# Reading an antibody interface with a DUF6950 protein, change by change

The starting design is an antibody Fv, made of a VH and a VL chain, set against a DUF6950 domain-containing protein from Paracoccaceae. The target sequence may be just one domain of that protein.

Target: MTPLYVELNRWRRLTYRWGEADCVTLCADWCARCGWPDPAADLRLTYESMSECQRVTRFFSDPLAVVAPRMAAAGLALTAQPVAGDVGIVLQIAPGVTRPHAALCLGETWAVKETSGAVTAFRPQKVLAAWGVGYAHP

Starting design: VH: EVQLVESGGGLVQPGGSLRLSCAASGFSISNYHMHWVRQAPGKGLEWVGALAIVGITHYNSNLKSRFTISRDTSKNTVYLQMNSLRAEDTAVYYCARAEELSSNQQLLYWGQGTLVTVSS VL: DIQMTQSPSSLSASVGDRVTITCRASESISDRLSWYQQKPGKAPKLLIYNADSLESGVPSRFSGSGSGTDFTLTISSLQPEDFATYYCKQNLGPRATFGQGTKVEIK

Computed backbone of the complex, before any changes:
């Protein structure tokens, strides 16, 4: 079993918890488990709900302002051509889903930890930004 | 108590191969990033590479073609496979554990080292 | 790989002296720098992480400063047990690099 599938299985076993095991913190966990400094270290346990996440971080109105500086401080570089194992911010993972998500690239699809607790692969309408993690091409 | 014990060092001819072992106790190696660091006699520390928690490896770019890090989680042991050895690979080889998934990748726990001598 | 240059390569000092060691990165590493002490025949010992955070059990005479490319380790009043070799290490991203070391010797 590849490390990527092991990580998705780890995500599936976790209960969704804002600020602990949500789409942002789990993508940050993946980066850390790949050997990068934790890009979400200062966000963990600072919010306990969706509304609190927006109030504390402003992720849903301006996800790049939250994520990009933290990714840069962790040494992760932007990529225009994400590959399996990369992380990013995706928009419109399905019809009617308006909020942005942090997601793990599987190639053509992206895995998202949903508030239901499910881990589902989607073809998002847009990849707003992505960062190279070095999983597929060390 | 956290303990790291390197073994497998010895005398080897140039061009030869050697596999070092790092036996860990007091923790599971699958929960920590594990590093190899070497020190040539009378010289400074040189980072060799690391094995991330997820099993991905990272290497000093000058050593990547010749050195391979792996693990056997059932034996709680990390390995360094060294191929095409050269005189400049003569060093004490340490394994070290990086502390947790914090923003720090500092090396708090180190083994005692094992000496590799590459000589005709 | 990011190169780390330490200065000086060696120095002689007396007990009670203030000692300053510098480390320069070939590119910005933010605050992702740690300092290690090594005595002959021993494995290195962590002193400082994140450029300026003192590891538990390390005496307060050790301090670190810097961000970006230029970093400093200071020993405010050198003690007999501080004669050793000191190394900086960058840890931006998954690949680390050590400086070449600074040997602190008794005068």
């Amino acid at each position: 079993m590849t490390p990527l599938y092991v990580e998705l299985n780890r995500w599936r076993r976790l209960t969704y918890r804002w600020g602990e095991a949500d789409c942002v913190t789990l993508c940050a966990d993946w980066c850390a488990r790949c050997g990068w400094p934790d890009p979400a270290a200062d966000l963990r346990l600072t919010y306990e709900s969706m509304s609190e996440c927006q109030r504390v971080t402003r992720f849903f109105s301006d996800p790049l302002a939250v994520v990009a500086p933290r990714m840069a401080a962790a040494g992760l570089a932007l990529t225009a051509q994400p590959v399996a194992g990369d992380v990013g911010i995706v928009l419109q993972i399905a019809p009617g889903v308006t909020r942005p998500h942090a997601a793990l690239c599987l190639g053509e699809t992206w895995a998202v930890k949903e508030t239901s607790g499910a881990v589902t692969a989607f073809r998002p309408q847009k990849v707003l930004a992505a960062w190279g993690v070095g999983y597929a091409h060390p | 108590e956290v303990q790291l014990v390197e073994s497998g060092g010895g005398l080897v001819q140039p061009g030869g191969s050697l596999r070092l072992s790092c036996a860990a106790s007091g923790f599971s190696i699958s929960n920590y990033h594990m590093h190899w660091v070497r020190q040539a006699p009378g010289k400074g520390l040189e980072w060799v590479g690391a094995l991330a928690i997820v099993g991905i490896t990272h290497y000093n770019s000058n050593l990547k073609s010749r050195f391979t890090i792996s693990r056997d989680t059932s034996k709680n042991t990390v390995y360094l496979q060294m191929n095409s050895l050269r005189a400049e690979d003569t060093a004490v080889y340490y394994c070290a554990r990086a502390e947790e998934l914090s923003s720090n990748q500092q090396l708090l726990y180190w083994g005692q080292g094992t000496l590799v001598t590459v000589s005709s | 790989d990011i190169q780390m240059t330490q200065s000086p390569s060696s120095l002689s000092a007396s007990v009670g002296d203030r000692v300053t060691i510098t480390c320069r990165a070939s590119e910005s590493i933010s605050d992702r720098l740690s300092w290690y002490q090594q005595k002959p025949g021993k494995a290195p010992k962590l002193l400082i992480y994140n450029a300026d955070s003192l590891e538990s059990g390390v005496p307060s005479r050790f301090s670190g400063s810097g961000s970006g490319t230029d970093f400093t380790l200071t020993i405010s009043s050198l003690q007999p047990e501080d004669f050793a070799t000191y190394y900086c290490k960058q840890n931006l991203g998954p690949r680390a690099t050590f400086g070449q070391g600074t040997k602190v010797e008794i005068k």

Nothing here is tested in a laboratory: the structures and all effects on binding are computed predictions. Residues are numbered sequentially along each chain rather than by an antibody scheme, and those without a VH or VL label belong to the target.

The Fv sits over the end of a target helix and the loop that follows. In CDR-H2, VH A52, I53, V54 and I56 cover R33 and C34, reaching out to W30 and Y135. VH H33 and H58 hydrogen-bond to the backbone of A32 and C34 respectively, while VH L101 lies against A32 and R33. On the loop side, VL P94 meets G35 and W36, VL R32 meets P37, and VL L92 meets G75.

Each candidate is built on, and compared with, the best design so far, called the baseline.

## VH I56S

VH I56 rests against C34 and Y135. What happens when small, polar serine takes its place?

Result: The change is predicted to diminish binding sharply, and the baseline stays. No reliable pose emerges, so the new contacts are unknown. Serine probably offers too little nonpolar surface to cover the cysteine and the aromatic ring.

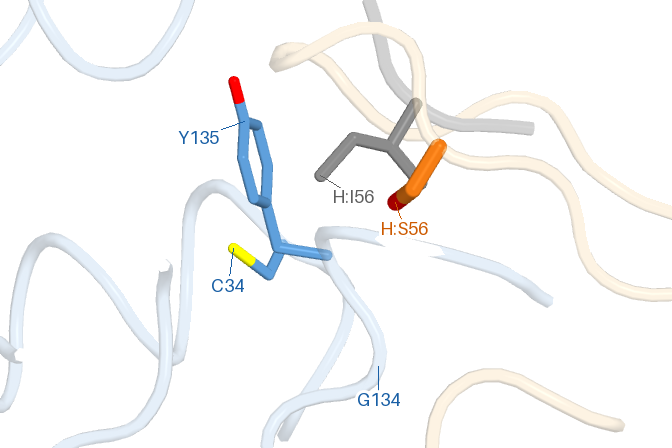
VH I56S near C34, G134 and Y135, with the old side chain gray, the new one orange and target residues blue. Here and below, any dashes link polar atoms that lie close in one sampled model; the discussion ignores those that don't recur across predictions.

## VH V54Q and VH L101V

VH V54 touches W30, R33 and C34, and its backbone hydrogen-bonds to that of R33. VH L101 contacts A32 and R33. How does a longer, polar residue at the first site fare with a shorter one at the second?

Result: The candidate underperforms in silico and is set aside. VH Q54 keeps the backbone bond and adds a hydrogen bond to E7, but leaves C34, while VH V101 has no lasting target contact. The lost packing may outweigh the new bond, though either change could be responsible.

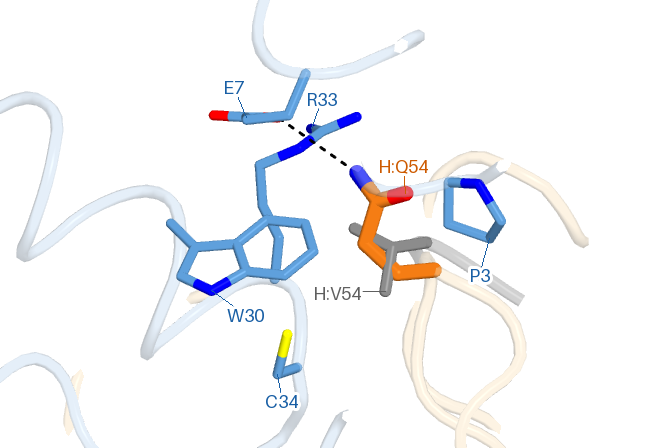
VH V54Q shown with P3, E7, W30, R33 and C34.

## VH L101Y

Here VH L101, beside A32 and R33, changes alone. What does a larger, aromatic side chain do?

Result: Predicted binding is essentially unchanged, and leucine stays. The tyrosine only grazes R10, D29, A32, R33 and D38. It seems to have room here but no snug place to settle.

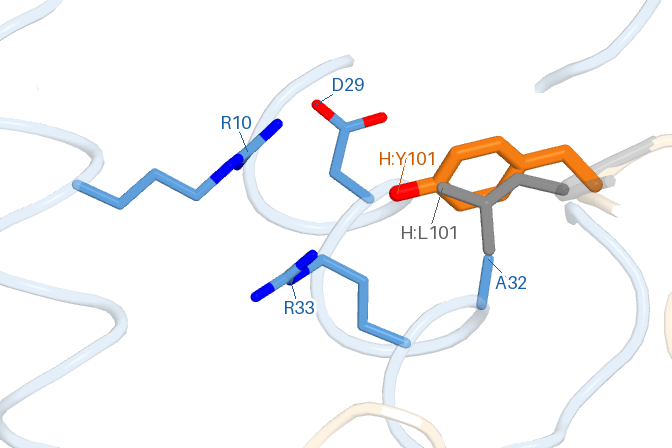
VH L101Y beside R10, D29, A32 and R33.

## VL R32Y

VL R32, in CDR-L1, lies against P37. How does tyrosine compare with this flexible, charged residue?

Result: The change is predicted to boost binding and enters the baseline. VL Y32 has the same partner, P37, so the gain may lie in the quality of the contact. A flat aromatic ring often stacks well on proline, with no charge to shield from water.

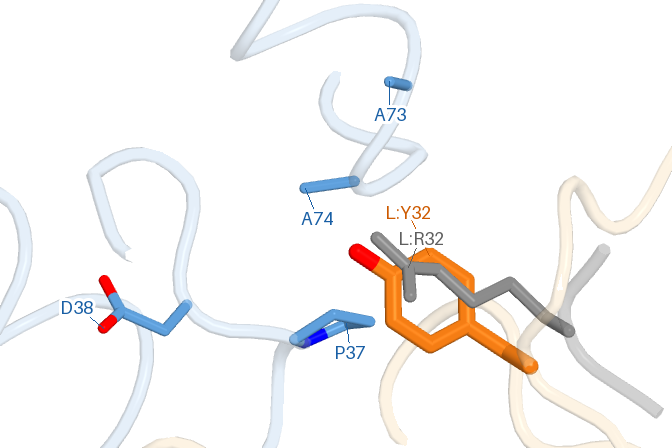
VL R32Y with P37, D38, A73 and A74.

## VH A52Y and VL P94V

VH A52 sits against C34, and VL P94 against G35 and W36. What follows from enlarging the alanine to tyrosine and trading the proline for valine?

Result: Predicted binding is greatly reduced, no dependable pose is found, and neither change is kept. Tyrosine may crowd C34, or losing proline may loosen CDR-L3. This pair cannot distinguish the two.

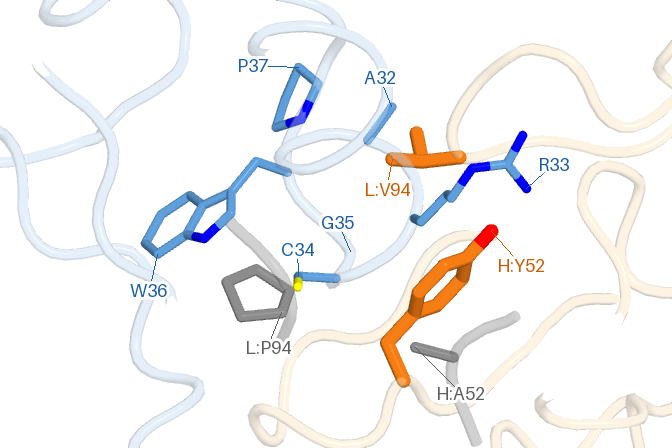
VH A52Y and VL P94V around A32, R33, C34, G35, W36 and P37.

## VH I53T and VL Y32S

In the baseline, VH I53 lies against R33 and shares a backbone hydrogen bond with it, while VL Y32 covers P37. How does the interface respond when both become smaller hydroxyl-bearing residues?

Result: The pair is predicted to impair binding severely and is dropped. The model cannot place this Fv with confidence. Both changes remove nonpolar surface, which is a plausible cause, but their separate costs are unknown.

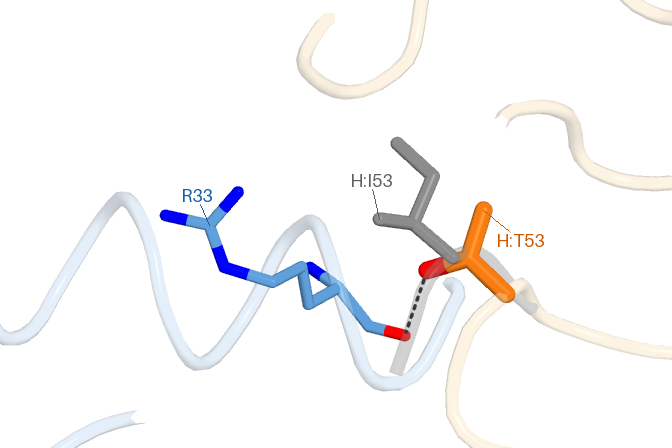
VH I53T next to R33.

## VH A52P and VL L92F

VH A52 contacts C34, and VL L92 now contacts both A74 and G75. Proline and phenylalanine keep these sites nonpolar, but what do their shapes do?

Result: This candidate underperforms badly in silico, leaving the baseline as it is. Its pose is too uncertain to interpret. Proline could distort the CDR-H2 backbone, and phenylalanine could be too bulky beside A74 and G75.

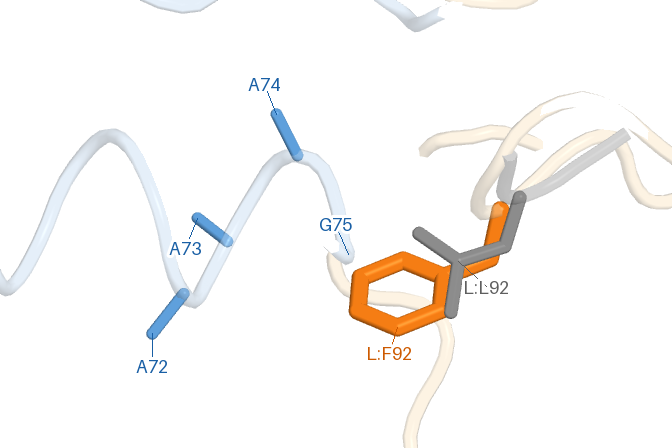
VL L92F alongside A72, A73, A74 and G75.

## VH A52N and VH I53Q

These neighbors touch C34 and R33 respectively. What if both carry amide side chains that can form hydrogen bonds?

Result: Predicted binding is reduced by a wide margin, with no trustworthy pose, and the changes are discarded. Amides buried without partners would be costly. All three replacements of VH A52 are larger than alanine, which suggests a tight space, although each comes with a second change.

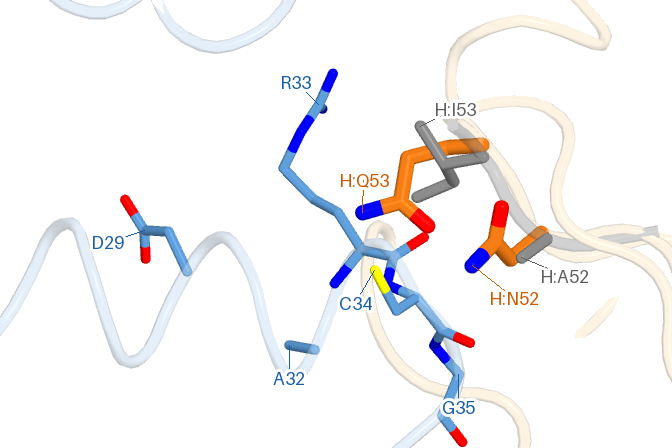
VH A52N and VH I53Q, with the variant laid onto the earlier design's pose, near D29, A32, R33, C34 and G35.

## VL D31S and VL G93R

VL D31 makes no consistent target contact, and VL G93 only brushes G35, W36, P37 and A74. What comes of removing a negative charge at one site and adding a long, positive side chain at the other?

Result: The candidate outperforms the baseline in silico, and both changes carry forward. VL R93 lies against W36, while VL S31 remains out of steady contact. The unchanged VL S30 gains a hydrogen bond to the backbone of A73. Arginine can pair well with a tryptophan ring, and CDR-L1 may also settle differently, but this comparison cannot divide the credit.

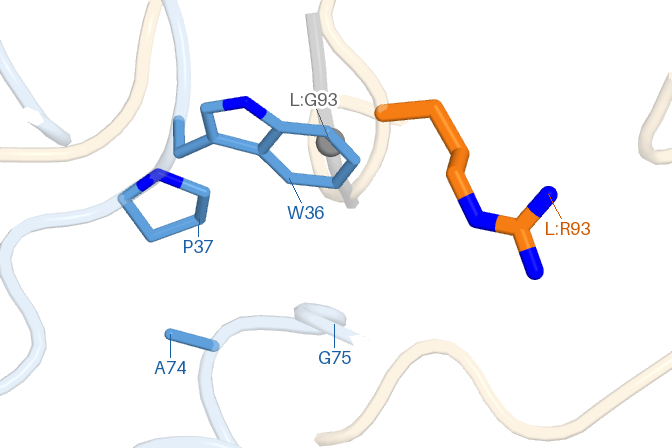
VL G93R with W36, P37, A74 and G75.

## VH I56V and VH L101R

At this stage VH I56 touches P3, C34 and Y135, whereas VH L101 only skims A32 and R33. How does trimming the isoleucine combine with putting a charge in place of the leucine?

Result: Together they are predicted to diminish binding, so neither is adopted. VH V56 keeps Y135 but loses P3 and C34, and VH R101 finds no stable partner. As with serine earlier, too little nonpolar reach at VH 56 is a reasonable explanation. An arginine near R33 could also be unfavorable.

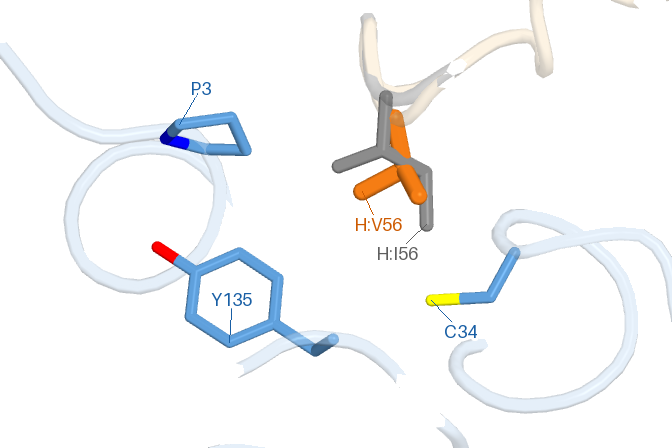
VH I56V near P3, C34 and Y135.

## VH H33I

VH H33 hydrogen-bonds to the backbone of A32 and leans on R33. What is the effect of a purely hydrophobic side chain here?

Result: This single change is predicted to impair binding greatly, and histidine stays. VH I33 makes only faint contact with A32 and G35, and the bond from VL S30 to A73 disappears too. Backbone carbonyls at the end of a helix often need a hydrogen-bond donor, which isoleucine's side chain lacks. The distant loss suggests that the whole Fv shifts.

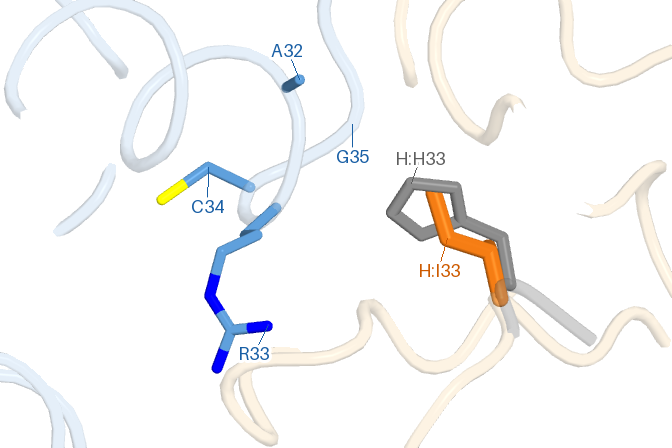
VH H33I facing A32, R33, C34 and G35.

## VH N104P and VL L92G

VH N104, in CDR-H3, has no steady contact with the target, while VL L92 rests on A74 and G75. What happens when the first becomes rigid proline and the second loses its side chain?

Result: Predicted binding is improved, and the pair joins the baseline. VH P104 makes no lasting contact either, and VL G92 lightly touches P37, A74 and G75. These contacts do not explain the gain. Proline might steady CDR-H3, or glycine might let CDR-L3 fit more comfortably, but neither is tested alone.

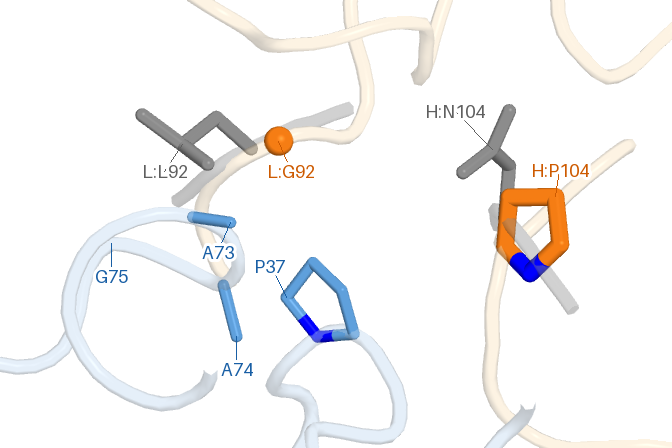
VL L92G and VH N104P, shown with P37, A73, A74 and G75.

## VL R93G

In the current baseline, VL R93 only grazes G35, W36 and G75. What does restoring the original glycine do?

Result: The reversal is predicted to diminish binding, so arginine remains. VL G93 brushes G35, W36, P37 and A74. This isolates a benefit of arginine in the present design, though such light contacts hardly account for it. Perhaps it gives some cover to W36, or avoids two consecutive glycines that would make the loop too flexible.

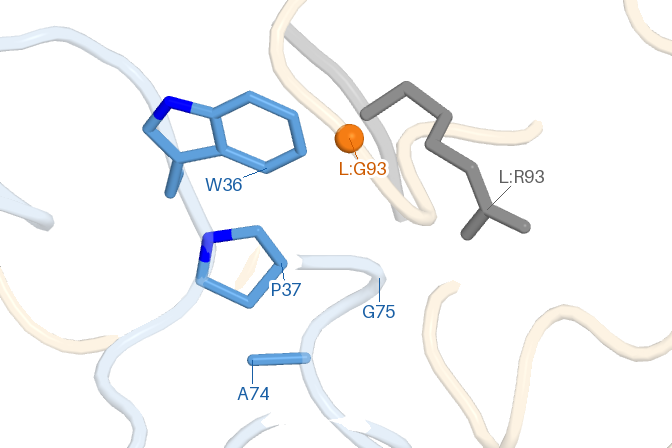
VL R93G beside W36, P37, A74 and G75.

## VH N31D

VH N31, in CDR-H1, has no regular partner on the target. How does a negative charge on a similarly shaped side chain affect things?

Result: Predicted binding is about the same, and the baseline keeps asparagine. VH D31 also stays out of steady contact, probably too far away for its charge to matter much.

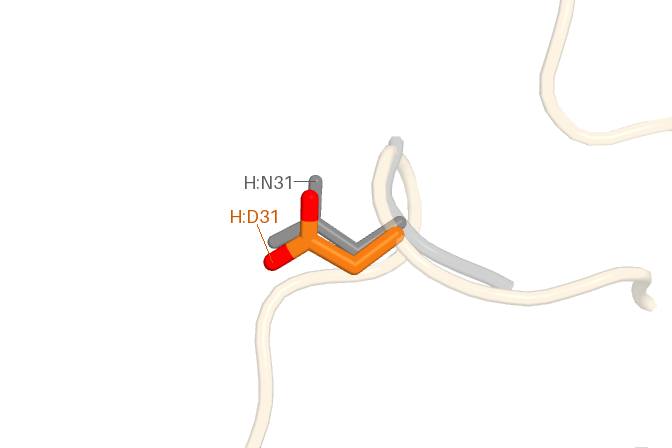
VH N31D, with no target residue close enough to be drawn.

## VH I56V and VH H58G

VH I56 contacts C34 and Y135, and VH H58 hydrogen-bonds to the backbone of C34. What happens when one is shortened and the other side chain is removed?

Result: The candidate underperforms heavily in silico, yields no credible pose, and is not kept. Glycine cannot supply the histidine's side-chain bond. The earlier candidate with VH I56V suffers less, which points toward VH H58, but its baseline and companion change differ, so this remains an inference.

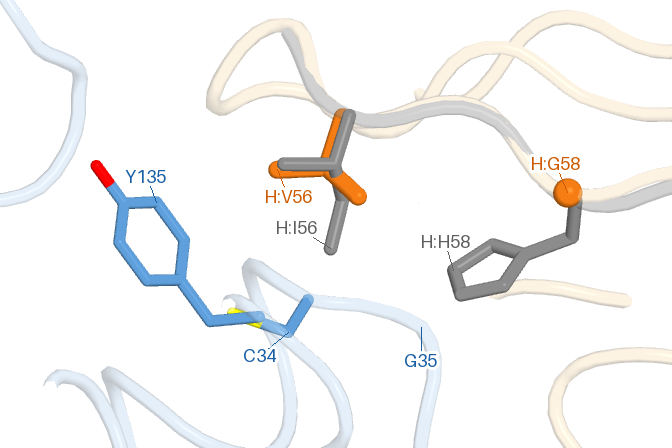
VH I56V and VH H58G around C34, G35 and Y135.

## The final design and what the target favors

The best design overall carries VH N104P together with VL D31S, R32Y, L92G and G93R. Its predicted binding is greatly improved over the start, and its interface is modelled with confidence.

Final design: VH: EVQLVESGGGLVQPGGSLRLSCAASGFSISNYHMHWVRQAPGKGLEWVGALAIVGITHYNSNLKSRFTISRDTSKNTVYLQMNSLRAEDTAVYYCARAEELSSPQQLLYWGQGTLVTVSS VL: DIQMTQSPSSLSASVGDRVTITCRASESISSYLSWYQQKPGKAPKLLIYNADSLESGVPSRFSGSGSGTDFTLTISSLQPEDFATYYCKQNGRPRATFGQGTKVEIK

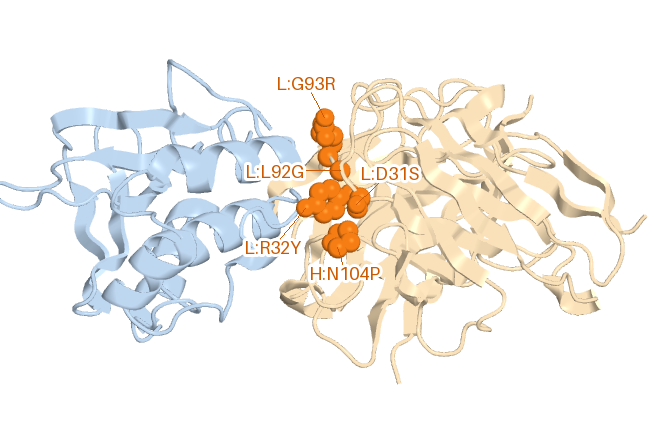
The whole final complex, with the target pale blue, the binder pale orange and side chains that differ from the start as orange spheres.

The predictions favor keeping the grip on the helix end. VH H33 and H58 supply hydrogen bonds to the backbone of A32 and C34, and VH I53 and V54 bond through their own backbones to R33. Around these sits close nonpolar packing: small VH A52 against C34, branched VH I53 and V54 over R33, and a full-length isoleucine at VH 56 spanning C34 and Y135. The support is most direct for VH H33 and I56, which are each changed alone.

Along the target's loops, the predictions favor an aromatic ring at VL 32 against P37, and arginine over glycine at VL 93. VL P94 stays against G35 and W36, while VL S30 and VH Q105 hydrogen-bond to the backbone of A73 and G35 respectively. Glycine at VL 92 and proline at VH 104 are favored as a pair. VH 31 tolerates aspartate and VH 101 tolerates tyrosine, with no clear gain.

On this evidence, avoid removing the histidines' hydrogen bonds, shrinking VH I56, enlarging VH A52 or putting polar side chains into the nonpolar CDR-H2 patch over R33 and C34.